# Designing a nanobody against a helical DUF4351 protein

R61 stands out on this target: a long, positively charged arginine beside a helical surface lined with small and hydrophobic residues such as A53, V57, A60, L83, I86 and I87. The target is a DUF4351 domain-containing protein from a Chloroflexota bacterium, and the binder is a 112-residue nanobody. All structures and outcomes here are computed predictions, with no binding measurements behind them.

Target sequence: MDEMLRNTPAYQKILKEGRAEGLEEGLEKGLEKGLEVGRQETLQRELQRQREALLDVIRARFPKIVRQAKKQVASIEDTSILLHLIIKMTTVPTAEEATQLLLDANEDEEQS

Starting nanobody: EVQLVESGGGLVQAGGSLRLSCVASGITLSNGFMAWYRQPPGNERDWVATIISRGTFYADSVKGRFTVSRDNAKNTLYLQMNSLEPEDTATYYCWDIINRIWGQGTLVTVSS

Computed backbone of the complex, before any changes:
């Protein structure tokens, strides 16, 4: 490598500008990735909280269906669907209707 | 005799606050499988809020303005309603999810 060329003011300015641009781009991409990872972790915590809440309602009202319901509830990846199920599960009168609610919610998730 | 009795309703101006109470007698409020519903004049009963063992859930229309809580020592469920709007006008009912018992309701009127 040419030692004299690297010592010129023009070369050192190009290096400094290139390092500054690389740092700025890296910081922007790192922030975007960090925000996306944080958003996904928040979503996963909320999904788990709602799944556990739904199972608590099912366990309290329809204990006979809890084992089959665990798998169906675990497969739901949409917080709006889970909240809807929590609300409906608090008022449905029978275990058969509770089972149908879970089946319908899994069909909706597969289609979306 | 088993019953739920709501109180604390009344006339309030928009922007105001009310706290509703639901006192259980003849039963012990369980580990928090309770809900609040409301019925606007001439309309169907709508879900407002649910408190269960793992947390609280709110309808989008009341989120951030209403807070459900309970006092097990007093056998009482509460609904704190802040920043009331005319659309909040309704008869408010408590619902025991496990025992499947409705209260008699308490009227809330929010004037502009």
């Amino acid at each position: 490598m040419d030692e004299m060329l690297r010592n010129t003011p023009a070369y050192q300015k190009i290096l400094k500008e290139g390092r500054a641009e690389g740092l700025e781009e890296g910081l922007e991409k790192g922030l975007e990735k960090g925000l996306e990872v944080g958003r996904q972790e928040t979503l996963q915590r909320e999904l788990q909280r709602q799944r556990e809440a739904l199972l608590d309602v099912i366990r309290a009202r329809f204990p006979k269906i809890v084992r089959q319901a665990k798998k169906q509830v675990a497969s739901i990846e949409d917080t709006s669907i889970l909240l809807h199920l929590i609300i409906k599960m608090t008022t449905v009168p029978t275990a058969e209707e509770a089972t149908q609610l879970l089946l319908d919610a899994n069909e909706d998730e597969e289609q979306s | 005799e088993v019953q739920l009795v709501e109180s604390g309703g009344g006339l309030v101006q928009a922007g105001g606050s009310l706290r509703l109470s639901c006192v259980a007698s003849g039963i012990t409020l369980s580990n928090g499988f309770m809900a609040w519903y409301r019925q606007p004049p001439g309309n169907e009963r709508d879900w407002v809020a649910t408190i269960i063992s793992r947390g609280t859930f709110y309808a989008d229309s009341v989120k951030g303005r209403f807070t459900v809580s309970r006092d097990n020592a007093k056998n009482t469920l509460y609904l704190q309603m802040n920043s009331l709007e005319p659309e909040d006008t309704a008869t408010y009912y408590c619902w025991d999810i496990i025992n499947r018992i409705w209260g008699q309701g308490t009227l809330v009127t929010v004037s502009s």

Numbering runs sequentially along each chain, with no antibody scheme. At the start, the nanobody's CDR1 and CDR2 loops lie along the target's R49 to A60, with CDR2 also reaching L83 and I86. Framework residue W47 rests on target I87, and CDR3 faces the region around R61 and T90. Each mutant makes a replacement in the baseline, the best design so far, and is compared with it.

1. Would F33S hurt the nanobody's grip on the target? Yes, it is predicted to weaken binding greatly. In CDR1, F33 lays its ring against the target's D56, V57 and A60. Serine is small and polar, and the mutant has no reliable docked position, which suggests that this patch needs substantial cover.

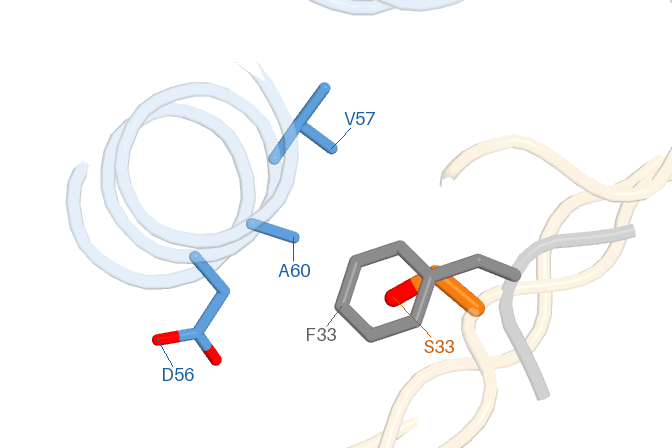
F33S beside target D56, V57 and A60, with the old side chain in gray, the new one in orange and target residues in blue. Throughout, dashed lines are the polar contacts of just the one model drawn; the text follows the consensus of the predictions, so the two can differ.

2. Does F57N bind better or worse than the baseline? Far worse, by prediction. F57, in CDR2, bridges the target's R49 and A53 on one side and L83 and I86 on the other. With asparagine, the complex has no convincing arrangement. A short polar amide is probably a poor partner for this largely hydrophobic surface.

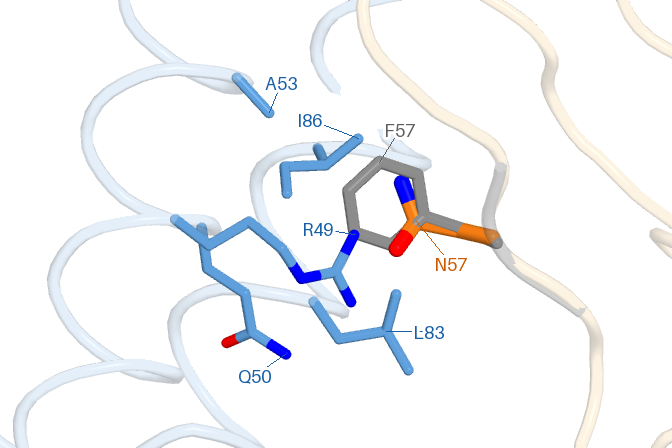
F57N laid onto the earlier design's pose, near target R49, A53, L83 and I86.

3. What is the expected outcome of R54M? Binding is likely improved. R54, in CDR2, lies against the target's E52 and D56 and forms a salt bridge with D56. Methionine gives up the bridge, keeps both neighbours and adds target A53, while the nanobody's R100 settles against target P93. Nonpolar packing may be worth more here than a charge pair competing with water. R54M joins the baseline.

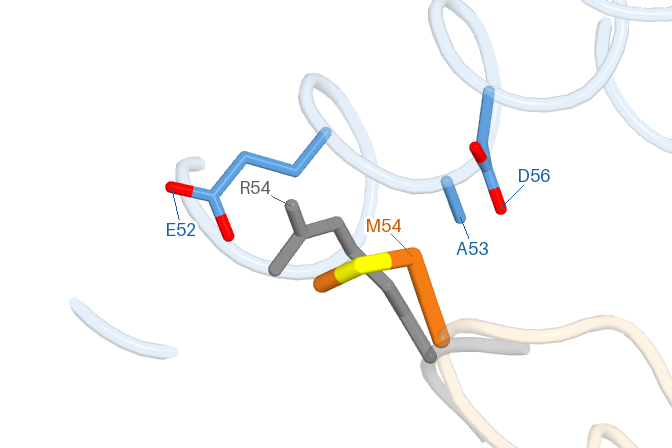
R54M with target E52, A53 and D56.

4. In what direction, if any, would F57A move binding? Sharply downward in the model. Alanine leaves only a methyl group where the ring spans target R49, A53, L83 and I86, and no dependable pose emerges. Since alanine adds no polar group, losing the ring seems damaging in itself.

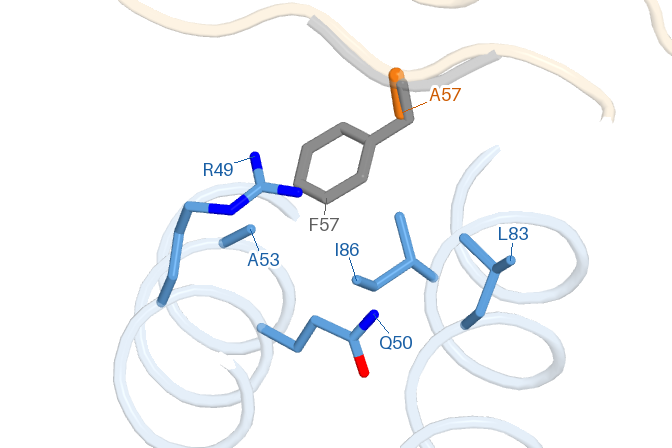
F57A laid onto the earlier design's pose, among target R49, A53, L83 and I86.

5. Does F57Y tighten or loosen the modelled complex? It loosens it. Tyrosine still rests on the target's A53, L83 and I86, but loses the contact with R49. Keeping the ring preserves a docked pose, though the added hydroxyl may crowd the site or be awkward to bury there.

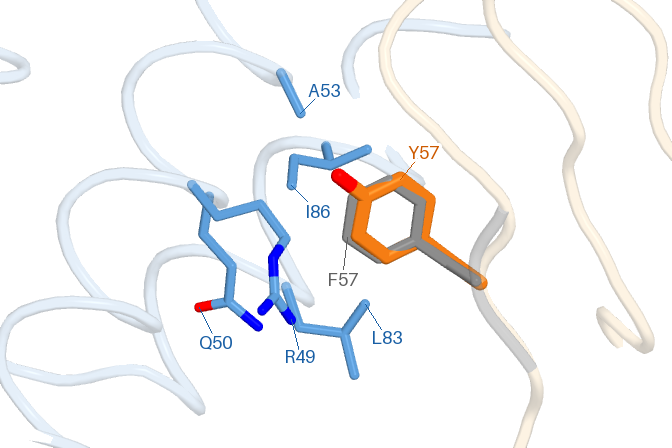
F57Y with target R49, A53, L83 and I86.

6. Is R100G a stronger binder, a weaker one, or no different? A predicted weaker binder. R100, in CDR3, puts its positive charge close to the target's R61, but also leans on R61 and P93. Glycine removes the like-charge pairing and leaves no lasting contact with the target. The lost packing, or a more flexible loop, may outweigh any electrostatic relief.

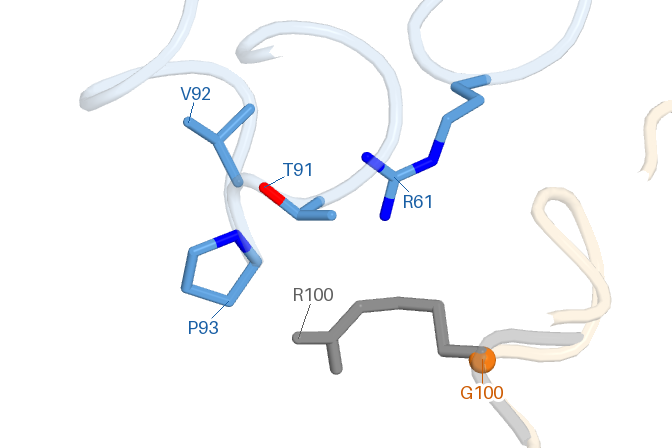
R100G near target R61, T91, V92 and P93.

7. Would F57S hurt the nanobody's hold? Yes, predicted binding falls a long way. Serine cannot span the surface from target R49 and A53 to L83 and I86 as phenylalanine does, and the mutant's placement is uncertain. As with asparagine and alanine, the missing ring is the likely cause.

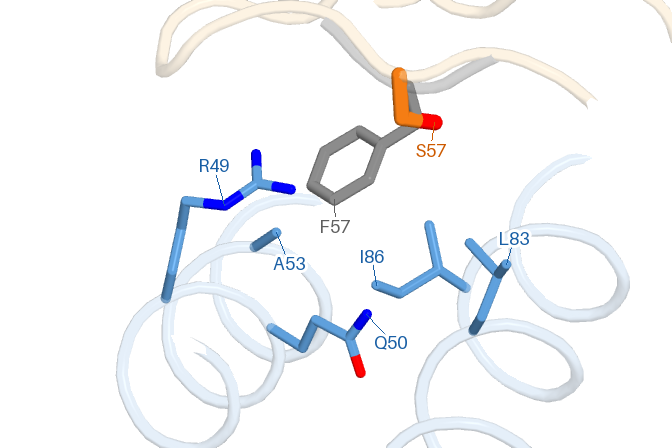
F57S laid onto the earlier design's pose, beside target R49, A53, L83 and I86.

8. Does F33W bind better or worse than the baseline? Neither; it is predicted to be about the same. Tryptophan covers target D56, V57 and A60, just as phenylalanine does. Elsewhere, the nanobody's I52, I98 and R100 lose their packing on target V57, A60 and P93, respectively. The bigger ring appears to fit at some expense to other contacts, and F33 stays.

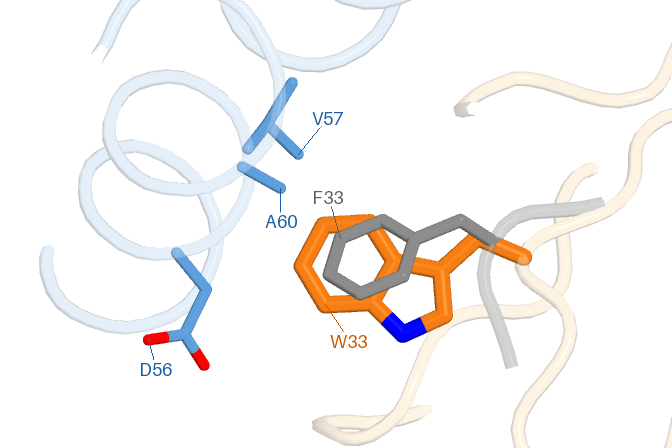
F33W against target D56, V57 and A60.

9. What should we expect from I97T? Binding is likely impaired. I97, in CDR3, sits against the target's R61 and T90, and threonine touches the same residues, so the contacts alone do not explain the drop. One possibility is that a smaller, more polar side chain fills the space less well.

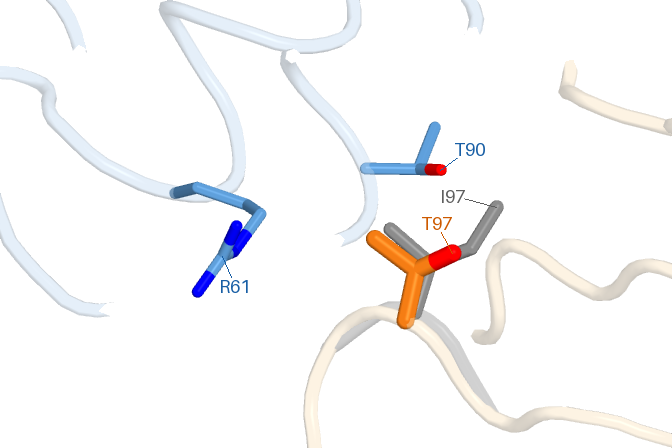
I97T with target R61 and T90.

10. Which way, if any, would F33L move binding? Steeply downward, according to the prediction. Leucine only grazes target D56, V57 and A60, where phenylalanine sits firmly. The nanobody's I52 also loses target V57, and its M54 loses D56. Hydrophobicity alone seems insufficient; this patch apparently wants the broad, flat face of a ring.

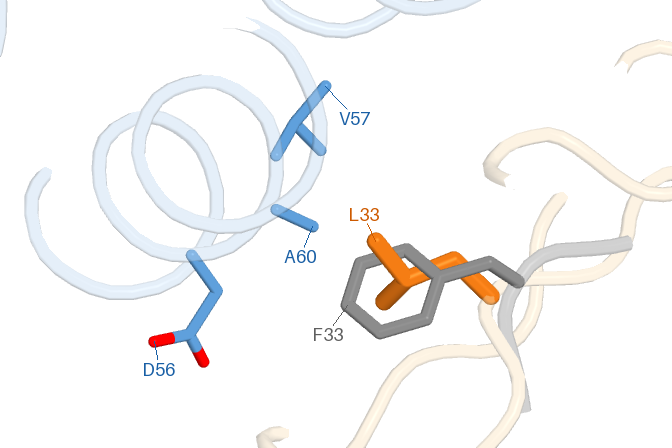
F33L beside target D56, V57 and A60.

11. In the model, does F57V tighten or loosen the complex? It loosens it severely, leaving no trustworthy pose. Valine is hydrophobic, but short and branched close to the backbone. It probably lacks the reach that lets phenylalanine touch target R49 and A53 together with L83 and I86.

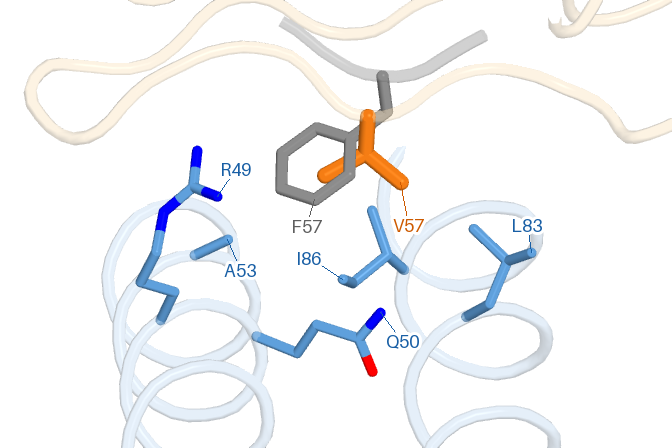
F57V laid onto the earlier design's pose, with target R49, A53, L83 and I86.

12. Does W95L count as stronger, weaker or unchanged? Much weaker, as computed. W95, at the base of CDR3, hydrogen bonds to the backbone of target T90 and rests on T91. Leucine makes only glancing contact with either. Both the bond and the packing go at once, so this mutant cannot say which matters more.

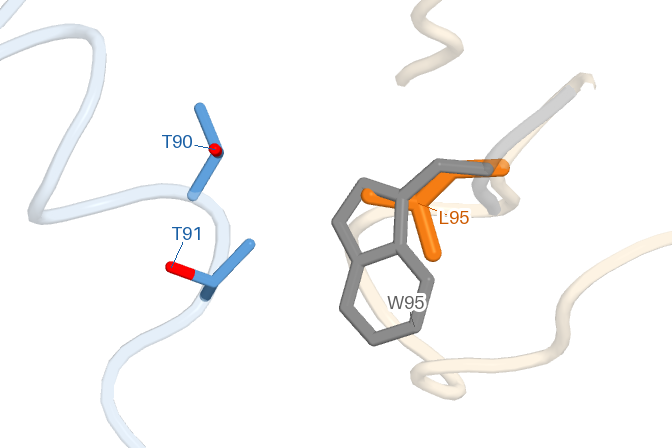
W95L near target T90 and T91.

13. Would M54I hurt the grip on the target? No, predicted binding holds steady. Isoleucine keeps methionine's contacts with target E52 and A53 while losing D56. The position seems to accept nonpolar side chains of different shapes, and the baseline keeps M54.

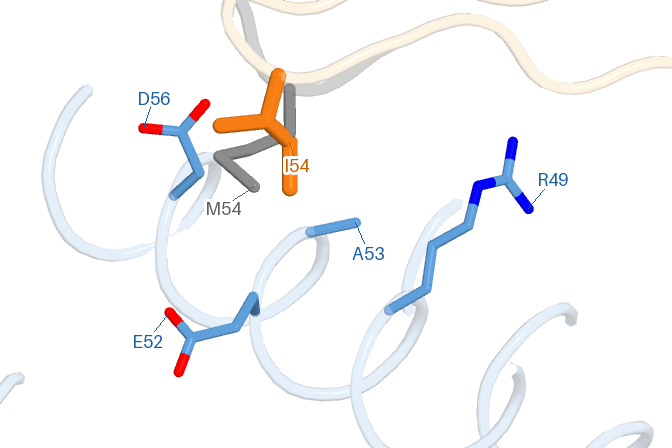
M54I with target R49, E52, A53 and D56.

14. Does R100Q bind better or worse than the baseline? Better; predicted binding improves. Arginine brings a like charge up to target R61 and packs against R61 and P93. Neutral glutamine gives up P93 but stays against R61, and hydrogen bonds to both R61 and the backbone of T90. Read alongside the glycine mutant, this suggests that removing the charge helps when the side chain still engages the target. R100Q is carried forward.

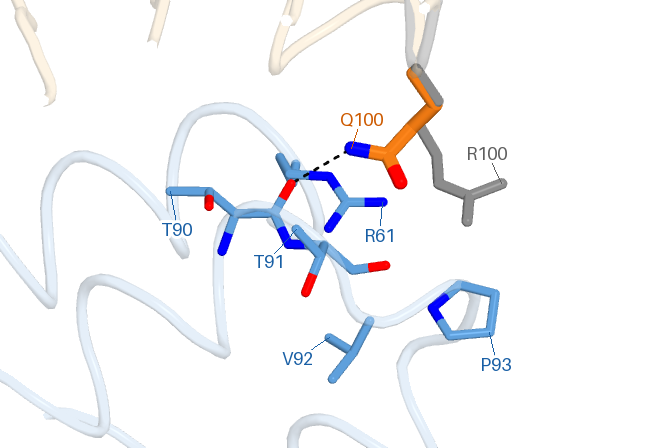
R100Q among target R61, T90, T91, V92 and P93.

15. What is the expected outcome of G55N? Binding is likely improved. G55, in CDR2, has no persistent target contact, whereas asparagine reaches R49 and the nanobody's F57 gains target Q50. In exchange, the nanobody's S53 loses its hydrogen bond to target D56, and M54 loses E52 and A53. The loop may be settling more favorably toward R49, though the contacts do not show why the trade pays. G55N enters the baseline.

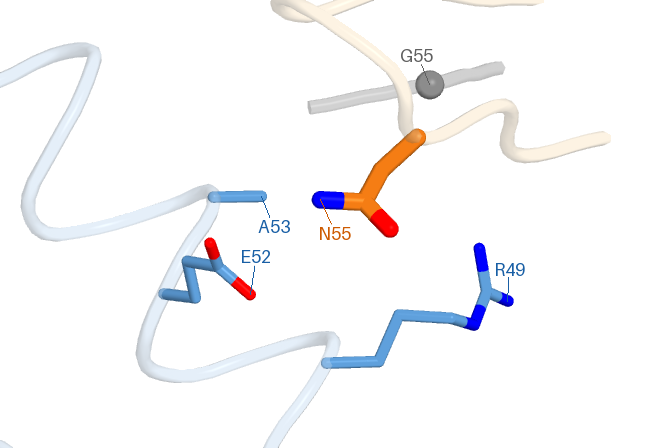
G55N near target R49, E52 and A53.

16. In what direction, if any, would F33Y move binding? None; the prediction stays about level. Tyrosine keeps target D56 and A60, loses V57 and adds a hydrogen bond to D56. The nanobody's I52 and S53 also pick up contacts with D56, and I97 with target R61. These extras bring no clear gain, perhaps because the ring already does most of the work. F33 is retained.

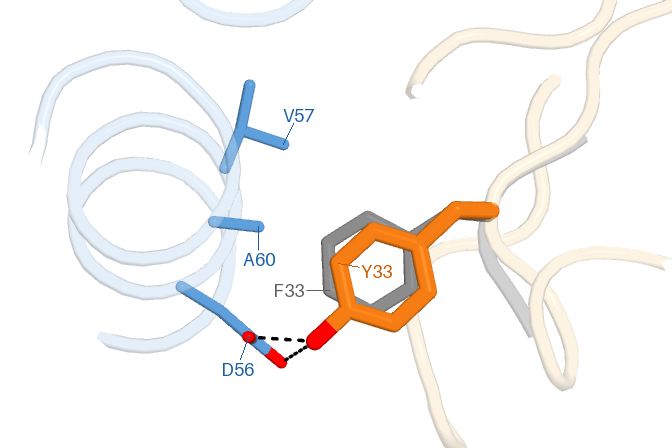
F33Y with target D56, V57 and A60.

17. Does S53Q tighten or loosen the modelled complex? Neither; it is essentially unchanged. In this baseline, S53 of CDR2 only brushes target D56, and the longer glutamine does no more. The position appears to contribute little in this arrangement of the loop, and serine stays.

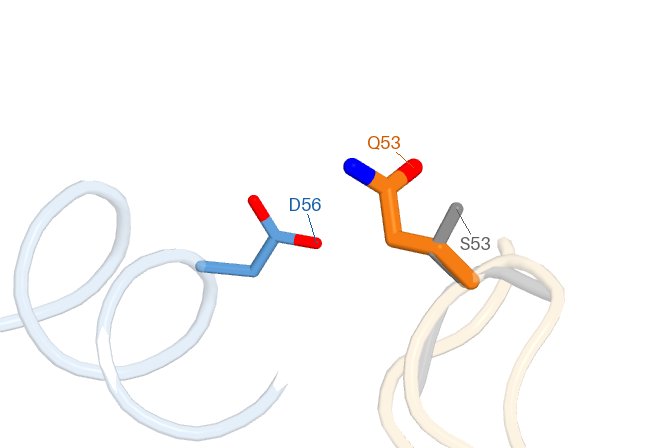
S53Q beside target D56.

18. Is I52R stronger, weaker or no different? It is predicted to be far weaker. I52, in CDR2, nestles against the target's A53 and V57, and with arginine the nanobody finds no credible pose. A long, charged side chain is probably hard to accommodate on this nonpolar spot, even with the target's acidic D56 nearby.

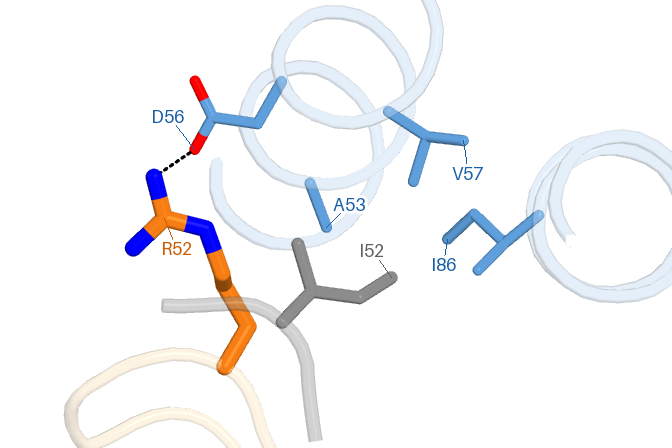
I52R near target A53, D56, V57 and I86.

19. Would W95F hurt the nanobody's grip? No, binding is expected to hold steady. Phenylalanine cannot make tryptophan's hydrogen bond to the target's T90 backbone, but it still rests on T91. Given the large predicted loss with leucine, aromatic packing looks more important than that bond. The baseline keeps W95.

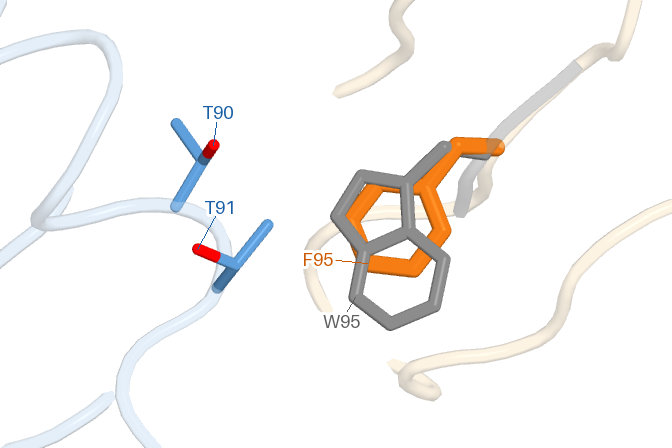
W95F with target T90 and T91.

The best design overall is R54M/G55N/R100Q. Its predicted binding is far better than that of the starting nanobody, and its interface is modelled with confidence.

Final nanobody: EVQLVESGGGLVQAGGSLRLSCVASGITLSNGFMAWYRQPPGNERDWVATIISMNTFYADSVKGRFTVSRDNAKNTLYLQMNSLEPEDTATYYCWDIINQIWGQGTLVTVSS

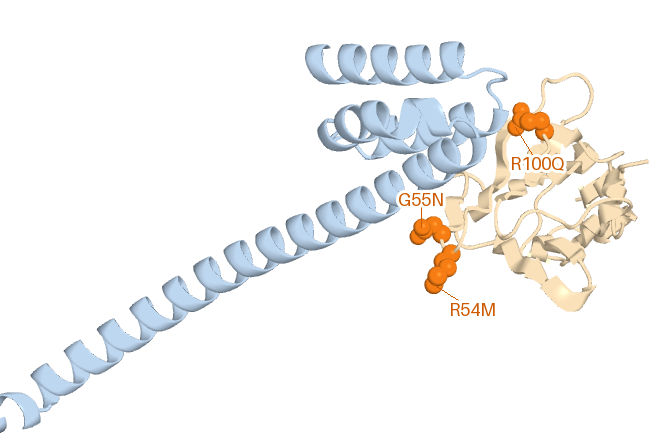
The whole final complex, with the target in pale blue, the nanobody in pale orange and the side chains that differ from the start as orange spheres.

What does this target want from a binder? The predictions favor aromatic rings at nanobody positions 33, 57 and 95. Position 57, spanning target R49, Q50, A53, L83 and I86, is the most selective: every alternative to phenylalanine that was tried fares worse, even tyrosine. Position 33, over target D56, V57 and A60, accepts phenylalanine, tyrosine or tryptophan. Position 95, against target T91, accepts tryptophan or phenylalanine.

Around those rings, the predictions favor isoleucine at 52 and 97, methionine or isoleucine at 54, asparagine at 55 to meet target R49, and glutamine at 100 as a neutral hydrogen-bonding partner for target R61. Position 53 takes serine or glutamine about equally. The nanobody's W47 on target L83 and I87, and its T56 backbone bond to R49, also belong to the final interface, though neither position was varied.

The replacements to avoid, on these predictions, are small or aliphatic residues in place of the rings, arginine at 52, threonine at 97 and glycine at 100. Charges deserve a second look too: arginine at 54 is outdone by a neutral side chain despite its salt bridge, and so is arginine at 100, where it faces the target's own R61.